# Fitting a minibinder to a CBS domain-containing protein

The binder covers a patch of helices and connecting loop on a bacterial CBS domain-containing protein, where hydrophobic side chains lie among polar and charged ones. All structures here are computed, and every verdict on binding comes from a prediction about the interface rather than a measurement.

Target sequence: MTKVERWMTKSPVTIEEDATIIEAIHLMKEKKVRRLPVMRKGKFVGLITDRMIKEYTPSKATSLDTWEVHYILSKTPVKEAMNPKPYTVTPDRDLIDAAQLIHDNKLYGLCVVDVKGDLVGILTTTNILEALIAICKNPQACQQ

Starting binder: SFERELDRVFAKFGPAGRPLRRLYELLVEDGIYSPREGLDLFSRMNEEEAAALFRQYLREKARRQ

Folding the sequences together gives this model.
Amino acid sequence: MTKVERWMTKSPVTIEEDATIIEAIHLMKEKKVRRLPVMRKGKFVGLITDRMIKEYTPSKATSLDTWEVHYILSKTPVKEAMNPKPYTVTPDRDLIDAAQLIHDNKLYGLCVVDVKGDLVGILTTTNILEALIAICKNPQACQQ
Amino acid sequence: SFERELDRVFAKFGPAGRPLRRLYELLVEDGIYSPREGLDLFSRMNEEEAAALFRQYLREKARRQ
């Protein structure tokens, strides 16, 4: 069975927990990623996504304007908005099991951590689609 | 507990609660209010008053920088 480590993005872009939410937004834009594993001096401590940042940011229906919200986000560390206990898989986990976990929990990716808890990659829905395309070369198998 | 009181006070602001709680923390960190003084102030404010305080804080920060 094909494994997570074969299809995961190795050496993912990460961010420190004390970086600001504005820095996270900028890094996501510059690196064209929608999620960042959060680190504390080499240790994996959480996950922040563009969706989570949007949920942290108030709607236009408040008395606060965009500049005021931006200022607060520029003073707010990532650890305040992150998920400190994201779903993870090990690199030797079967890819299909990781895909099932993503589907069942309505996720868009998983942090890949080894048995020591060290971050070794990130597995996205794009990675899984790439694996499906590569594995399923028989048109009859893909139609069934 | 004090943290539970903070949660209750800032819940009244709905979507603005998180950024206004961060403003409270900044006011305390800057020494403008003690933790209790700031809690009491925000407990008596509506969202428009809190937004006005925020604008005042930002204006003061821009002048000092």
């Amino acid at each position: 069975m094909t494994k997570v480590e074969r299809w995961m993005t190795k050496s993912p872009v990460t961010i420190e927990e004390d970086a600001t939410i504005i820095e996270a937004i900028h890094l996501m834009k510059e690196k064209k990623v929608r999620r960042l594993p959060v680190m504390r001096k080499g240790k994996f401590v959480g996950l922040i996504t563009d969706r989570m940042i949007k949920e942290y940011t108030p709607s236009k229906a408040t008395s606060l304007d965009t500049w005021e919200v931006h200022y607060i986000l520029s003073k707010t560390p990532v650890k305040e908005a992150m998920n400190p206990k994201p779903y993870t898989v090990t690199p030797d986990r079967d890819l299909i099991d990781a895909a099932q976990l993503i589907h069942d929990n309505k996720l868009y990716g998983l942090c890949v951590v080894d048995v020591k808890g060290d971050l070794v990659g990130i597995l996205t829905t794009t990675n899984i689609l790439e694996a499906l395309i590569a594995i399923c070369k028989n048109p009859q198998a893909c139609q069934q | 507990s004090f943290e539970r009181e903070l949660d209750r006070v800032f819940a009244k602001f709905g979507p603005a609660g998180r950024p206004l709680r961060r403003l409270y923390e900044l006011l305390v960190e800057d020494g403008i209010y003690s933790p209790r003084e700031g809690l009491d102030l925000f407990s008596r404010m509506n969202e428009e008053e809190a937004a006005a305080l925020f604008r005042q804080y930002l204006r003061e920060k821009a002048r000092r920088q």

The starting binder, our first working design, meets the target mainly through helices 2 and 4. Each variant makes replacements in the working design and succeeds it only if predicted binding improves.

## P35E

Problem: What happens when glutamate replaces a proline in binder helix 3?

Solution: Predicted binding is unchanged. Neither residue keeps steady contact with the target, so P35 stays.

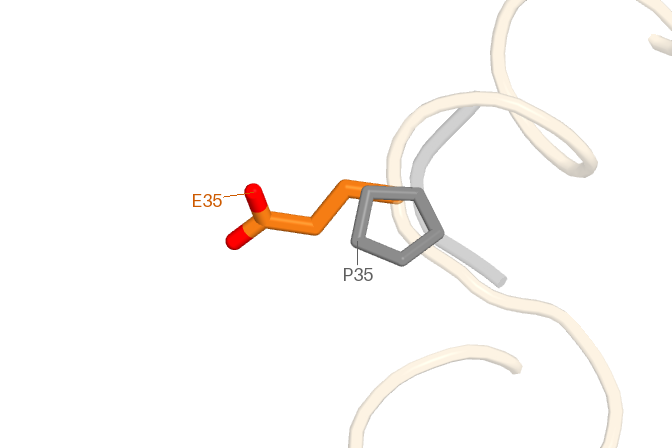
P35E, with the old side chain gray and the new one orange; target residues, blue in other close-ups, are too distant to draw. Here and below, any dashes link polar atoms that lie close in one sampled model; the description keeps to bonds found in a majority of the models.

## L58R

Problem: How does arginine compare with leucine here in helix 4?

Solution: Predicted binding is weaker. L58 rests against target E68 and Y71, and the variant cannot be placed confidently. In this design, leucine may help steady the pose.

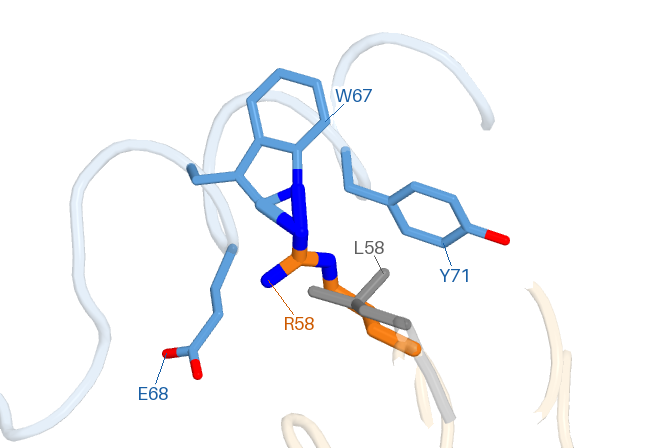
L58R beside target W67, E68 and Y71.

## L26Q/E47S

Problem: What follows from glutamine in helix 2 together with serine in helix 4?

Solution: The predicted effect is negative. L26 touched target K75, while E47 met target T62 and hydrogen-bonded to S63. The new pose is uncertain, and either replacement could be responsible.

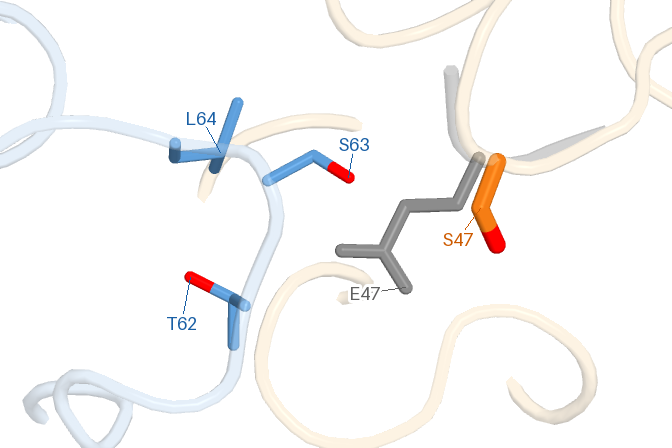
E47S laid onto the earlier pose, with target T62, S63 and L64.

## E48Q/A51S

Problem: Suppose helix 4 loses a charge and gains a hydroxyl: what then?

Solution: Predicted binding is reduced. A51 sat against target S63, which E48 only grazed. Without a reliable new pose, contacts cannot explain the loss.

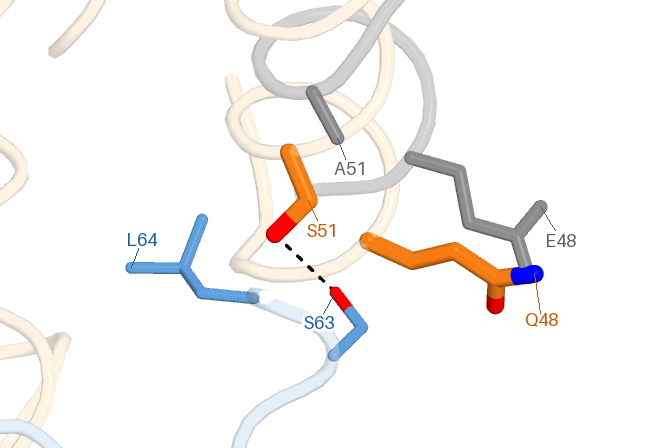
E48Q/A51S near target S63 and L64.

## L26K/L58Y

Problem: What if leucines in helices 2 and 4 become lysine and tyrosine?

Solution: The pair is predicted to be deleterious, and its placement is unclear. Lysine might repel target K75, or tyrosine might fit poorly against target E68 and Y71, where the leucines lay.

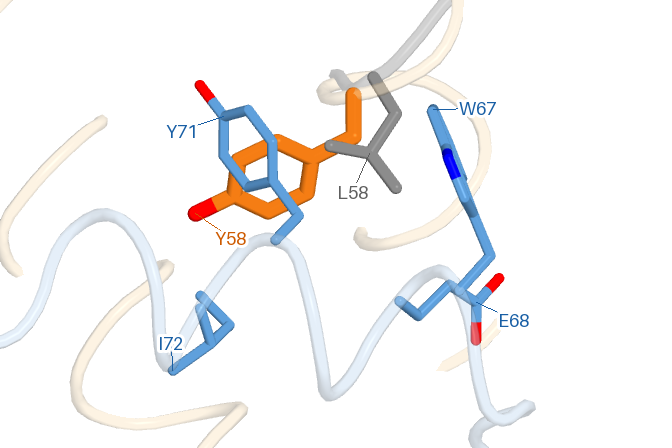
L58Y laid onto the earlier pose, with target W67, E68, Y71 and I72.

## A16H

Problem: How does histidine fare in place of this helix 2 alanine?

Solution: Predicted binding is weaker. A16 lies against target T62, so a ring may crowd that loop, though no dependable pose confirms this.

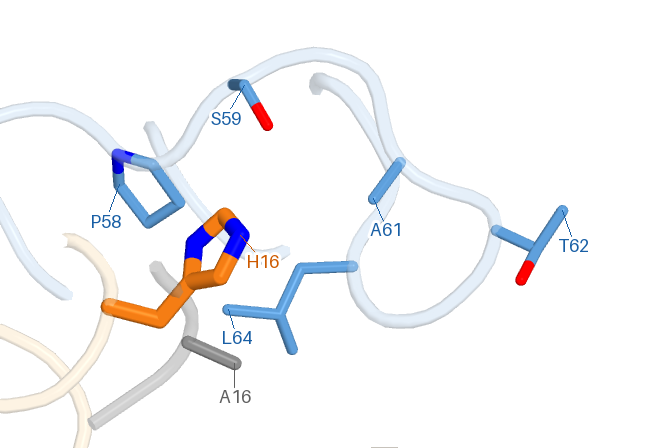
A16H near target P58, T62 and L64.

## R55K

Problem: What comes of exchanging one positive residue for another in helix 4?

Solution: The replacement is predicted to be neutral. Lysine keeps the salt bridge to target E68 and also reaches D65, without evident benefit. R55 stays.

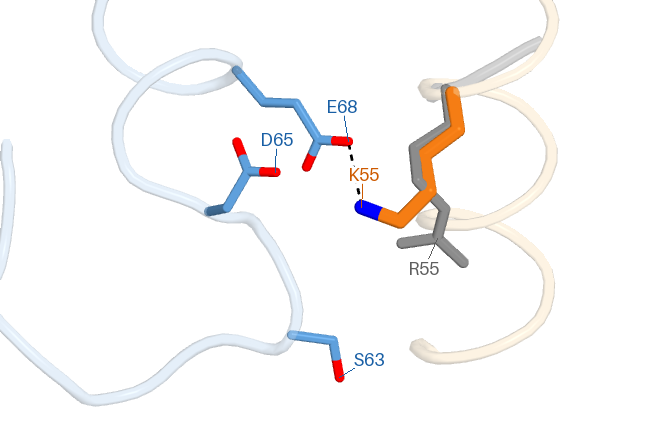
R55K with target S63, D65 and E68.

## L58K

Problem: What does lysine do at this helix 4 position?

Solution: Predicted binding is reduced. Leucine's contacts with target E68 and Y71 give way to an uncertain pose, again suggesting that this particular design relies on them.

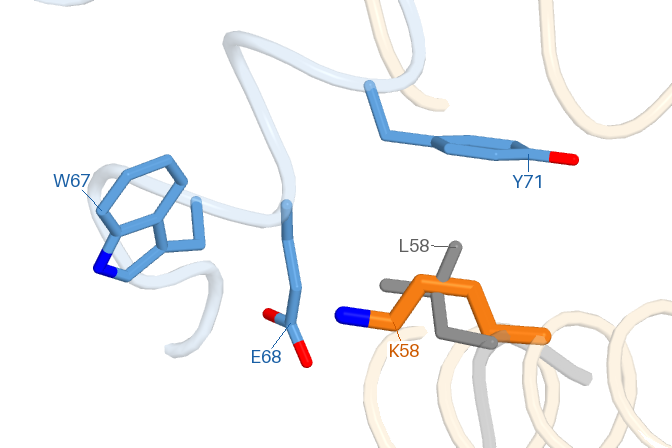
L58K beside target W67, E68 and Y71.

## P19V

Problem: What if valine replaces this helix 2 proline?

Solution: Predicted binding is unchanged. Similar in size, valine touches the same target residues, P58, L64 and I72, while binder P15 loses contact with target T62. P19 stays.

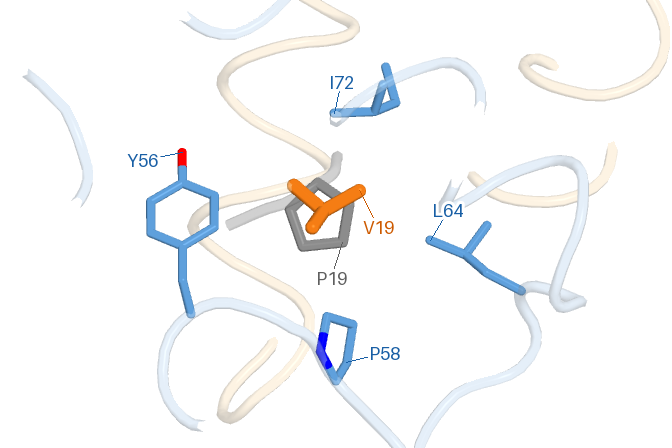
P19V among target Y56, P58, L64 and I72.

## Q56E

Problem: How does an added negative charge affect helix 4?

Solution: The predicted effect is neutral, although the variant's pose is doubtful. Q56 had no lasting target contact and is retained.

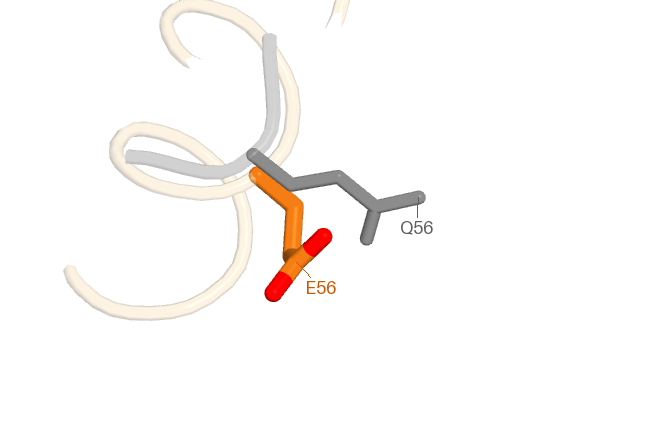
Q56E, with no target residue near enough to draw.

## A16P/R18Q

Problem: What happens when proline and glutamine enter helix 2 together?

Solution: Predicted binding is weaker. A16 met target T62 and R18 met target Y56, but the variant has no trustworthy pose. Proline could disturb the helix, or glutamine could cover the tyrosine less well.

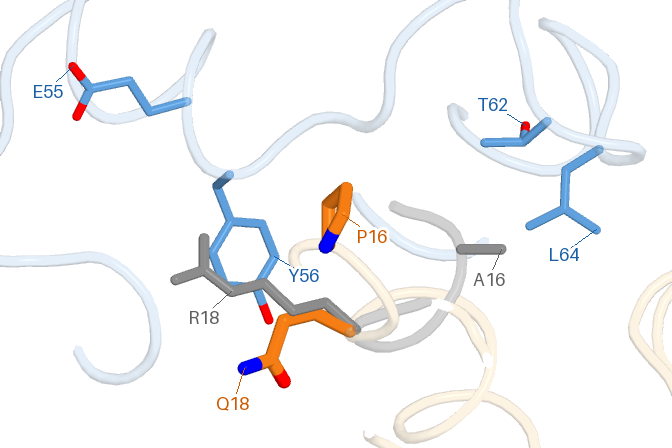
A16P/R18Q laid onto the earlier pose, with target E55, Y56, T62 and L64.

## E48D

Problem: What results from shortening this acidic side chain in helix 4?

Solution: Predicted binding is unchanged. Aspartate hydrogen-bonds to target S63, which glutamate only brushed. Binder P15 and P19 lose target T62 and P58, respectively, perhaps offsetting that gain. The starting binder remains the working design.

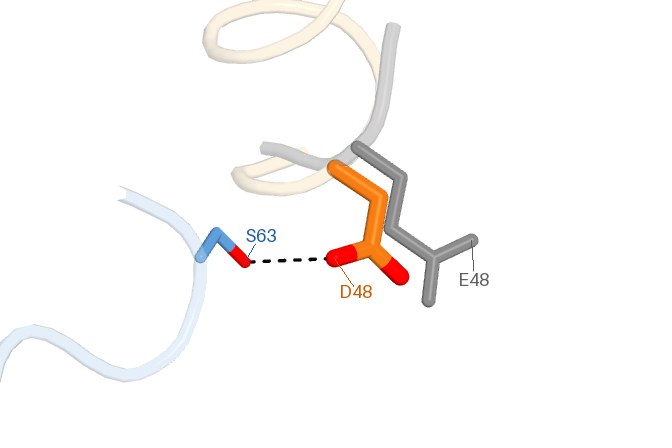
E48D beside target S63.

## P19I/F54L

Problem: What about isoleucine in helix 2 combined with leucine in helix 4?

Solution: Predicted binding is greatly improved, and this becomes the working design. I19 keeps target L64 and I72, trading P58 for Y56, V69 and L73. The smaller L54 keeps target E68 and I72 but releases L64 and Y71. Binder A16 now also meets target L64, and binder R55 lies against target E68.

Redistributing hydrophobic bulk may seat the helices better, but this variant cannot separate the two contributions.

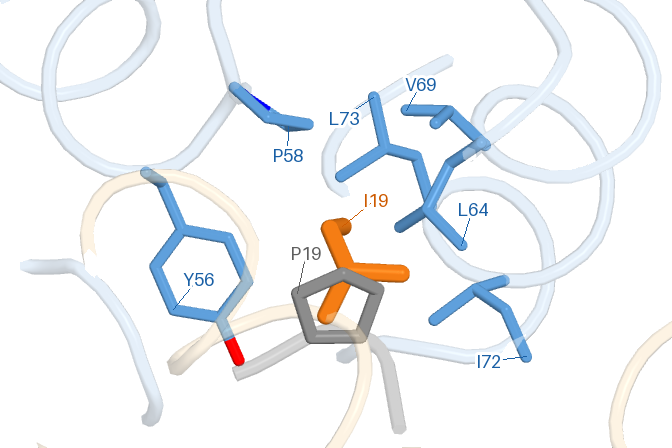
P19I among target Y56, P58, L64, V69, I72 and L73.

## L58R with I19 and L54

Problem: How does arginine in helix 4 fare in this working design?

Solution: Predicted binding is stronger, and R58 is carried forward. Like leucine, it lies against target Y71, but it also forms a salt bridge with target E68. The same replacement was unfavorable earlier, so the repacked interface may now hold arginine where its charge is useful.

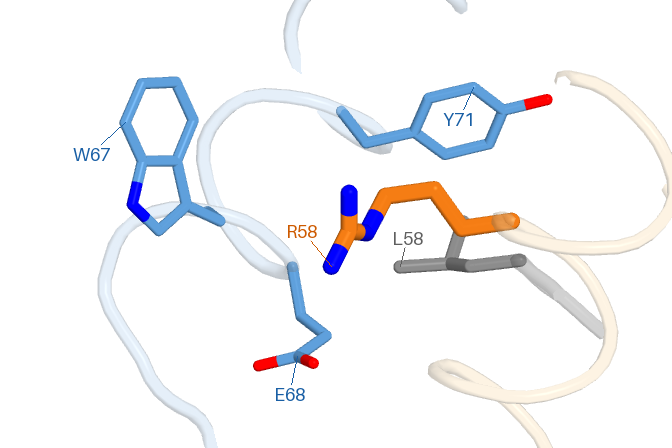
L58R with target W67, E68 and Y71.

## L23F

Problem: What happens when this helix 2 leucine becomes phenylalanine?

Solution: The replacement is predicted to be beneficial and joins the working design. Leucine scarcely reached target I72, whereas the larger ring rests on it. That hydrophobic contact may outweigh a lost hydrogen bond between binder R22 and target T76.

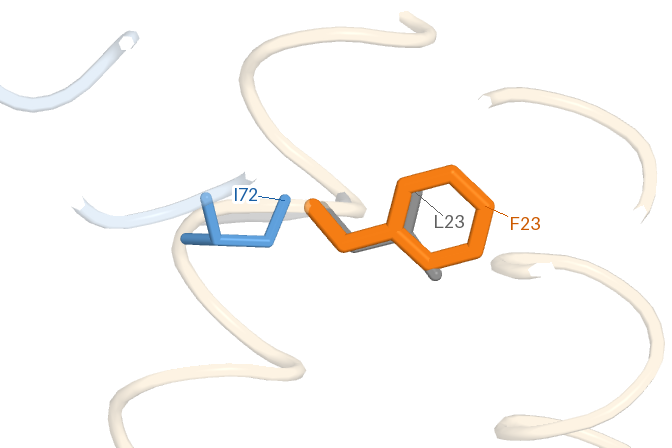
L23F beside target I72.

## R18W

Problem: How does tryptophan compare with this helix 2 arginine?

Solution: Predicted binding is unchanged, so R18 stays. Tryptophan keeps target Y56 and adds I21 and A81. However, binder I19 loses its current contacts with target Y56 and P58, and binder R22 loses its hydrogen bond to the target K75 backbone. Gains and losses may cancel.

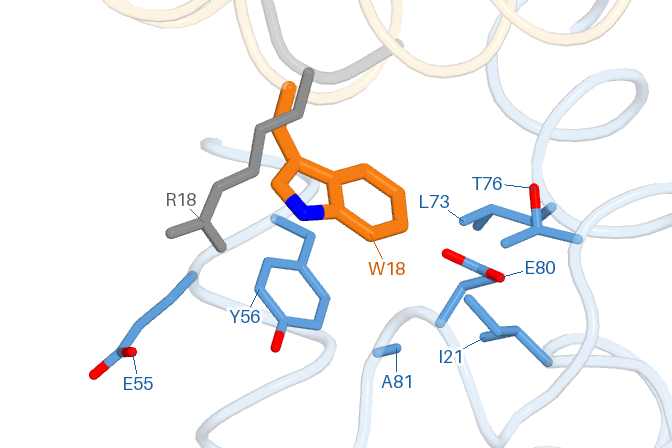
R18W near target I21, Y56, L73 and A81.

## R18W/L54F

Problem: What if that tryptophan comes with phenylalanine restored in helix 4?

Solution: Predicted binding is much weaker, and the pair is dropped. W18 reaches beyond target Y56 to I21, L73 and A81, while F54 regains target L64 and Y71. Other gains include a salt bridge from binder R22 to target E80, but binder A16 loses target L64, and binder I19 loses target Y56 and P58.

Since R18W alone was neutral, L54F is the likely cause, at least alongside W18. Its ring may hinder seating even while adding contacts.

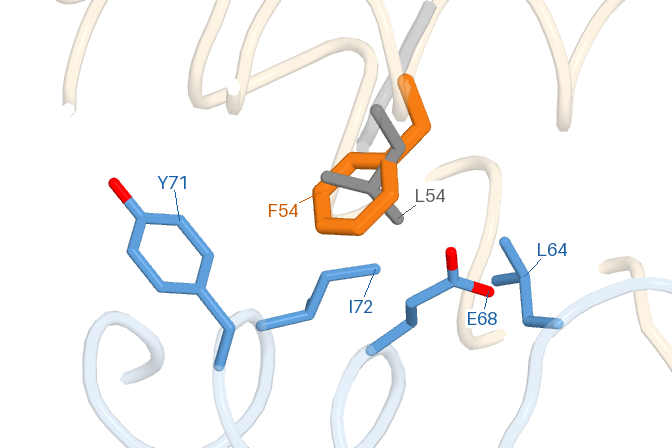
L54F among target L64, E68, Y71 and I72.

## P19I/L23F/F54L/L58R

The best design overall carries these replacements, and its predicted binding is far stronger than the starting binder's, with a confidently modelled interface.

Final binder: SFERELDRVFAKFGPAGRILRRFYELLVEDGIYSPREGLDLFSRMNEEEAAALLRQYRREKARRQ

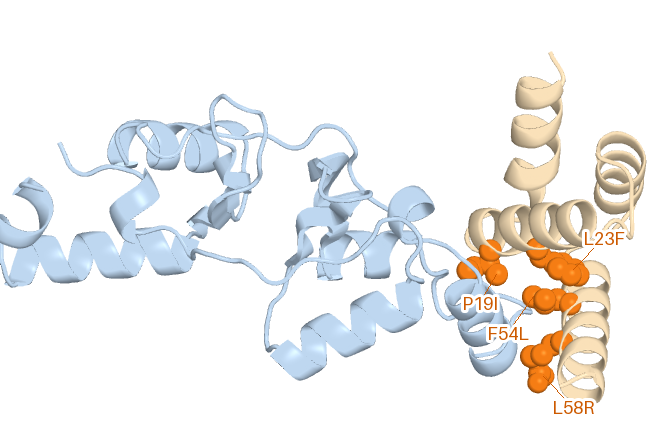
The final complex, with the target pale blue, the binder pale orange and side chains that differ from the start as orange spheres.

The predictions favor a hydrophobic center around target L64 and I72: isoleucine at binder position 19 paired with leucine at 54, and phenylalanine at 23. Once I19 and L54 are present, they favor arginine at 58, against target E68 and Y71.

Around that center, they favor keeping binder A16 small beside target T62, and accept arginine or lysine at 55 near target E68, as tested in the starting binder. Binder L26, E47 and A51 seem worth retaining, though each was replaced only within a pair. They argue against histidine at 16, restoring phenylalanine at 54, and replacing L58 before the center is repacked.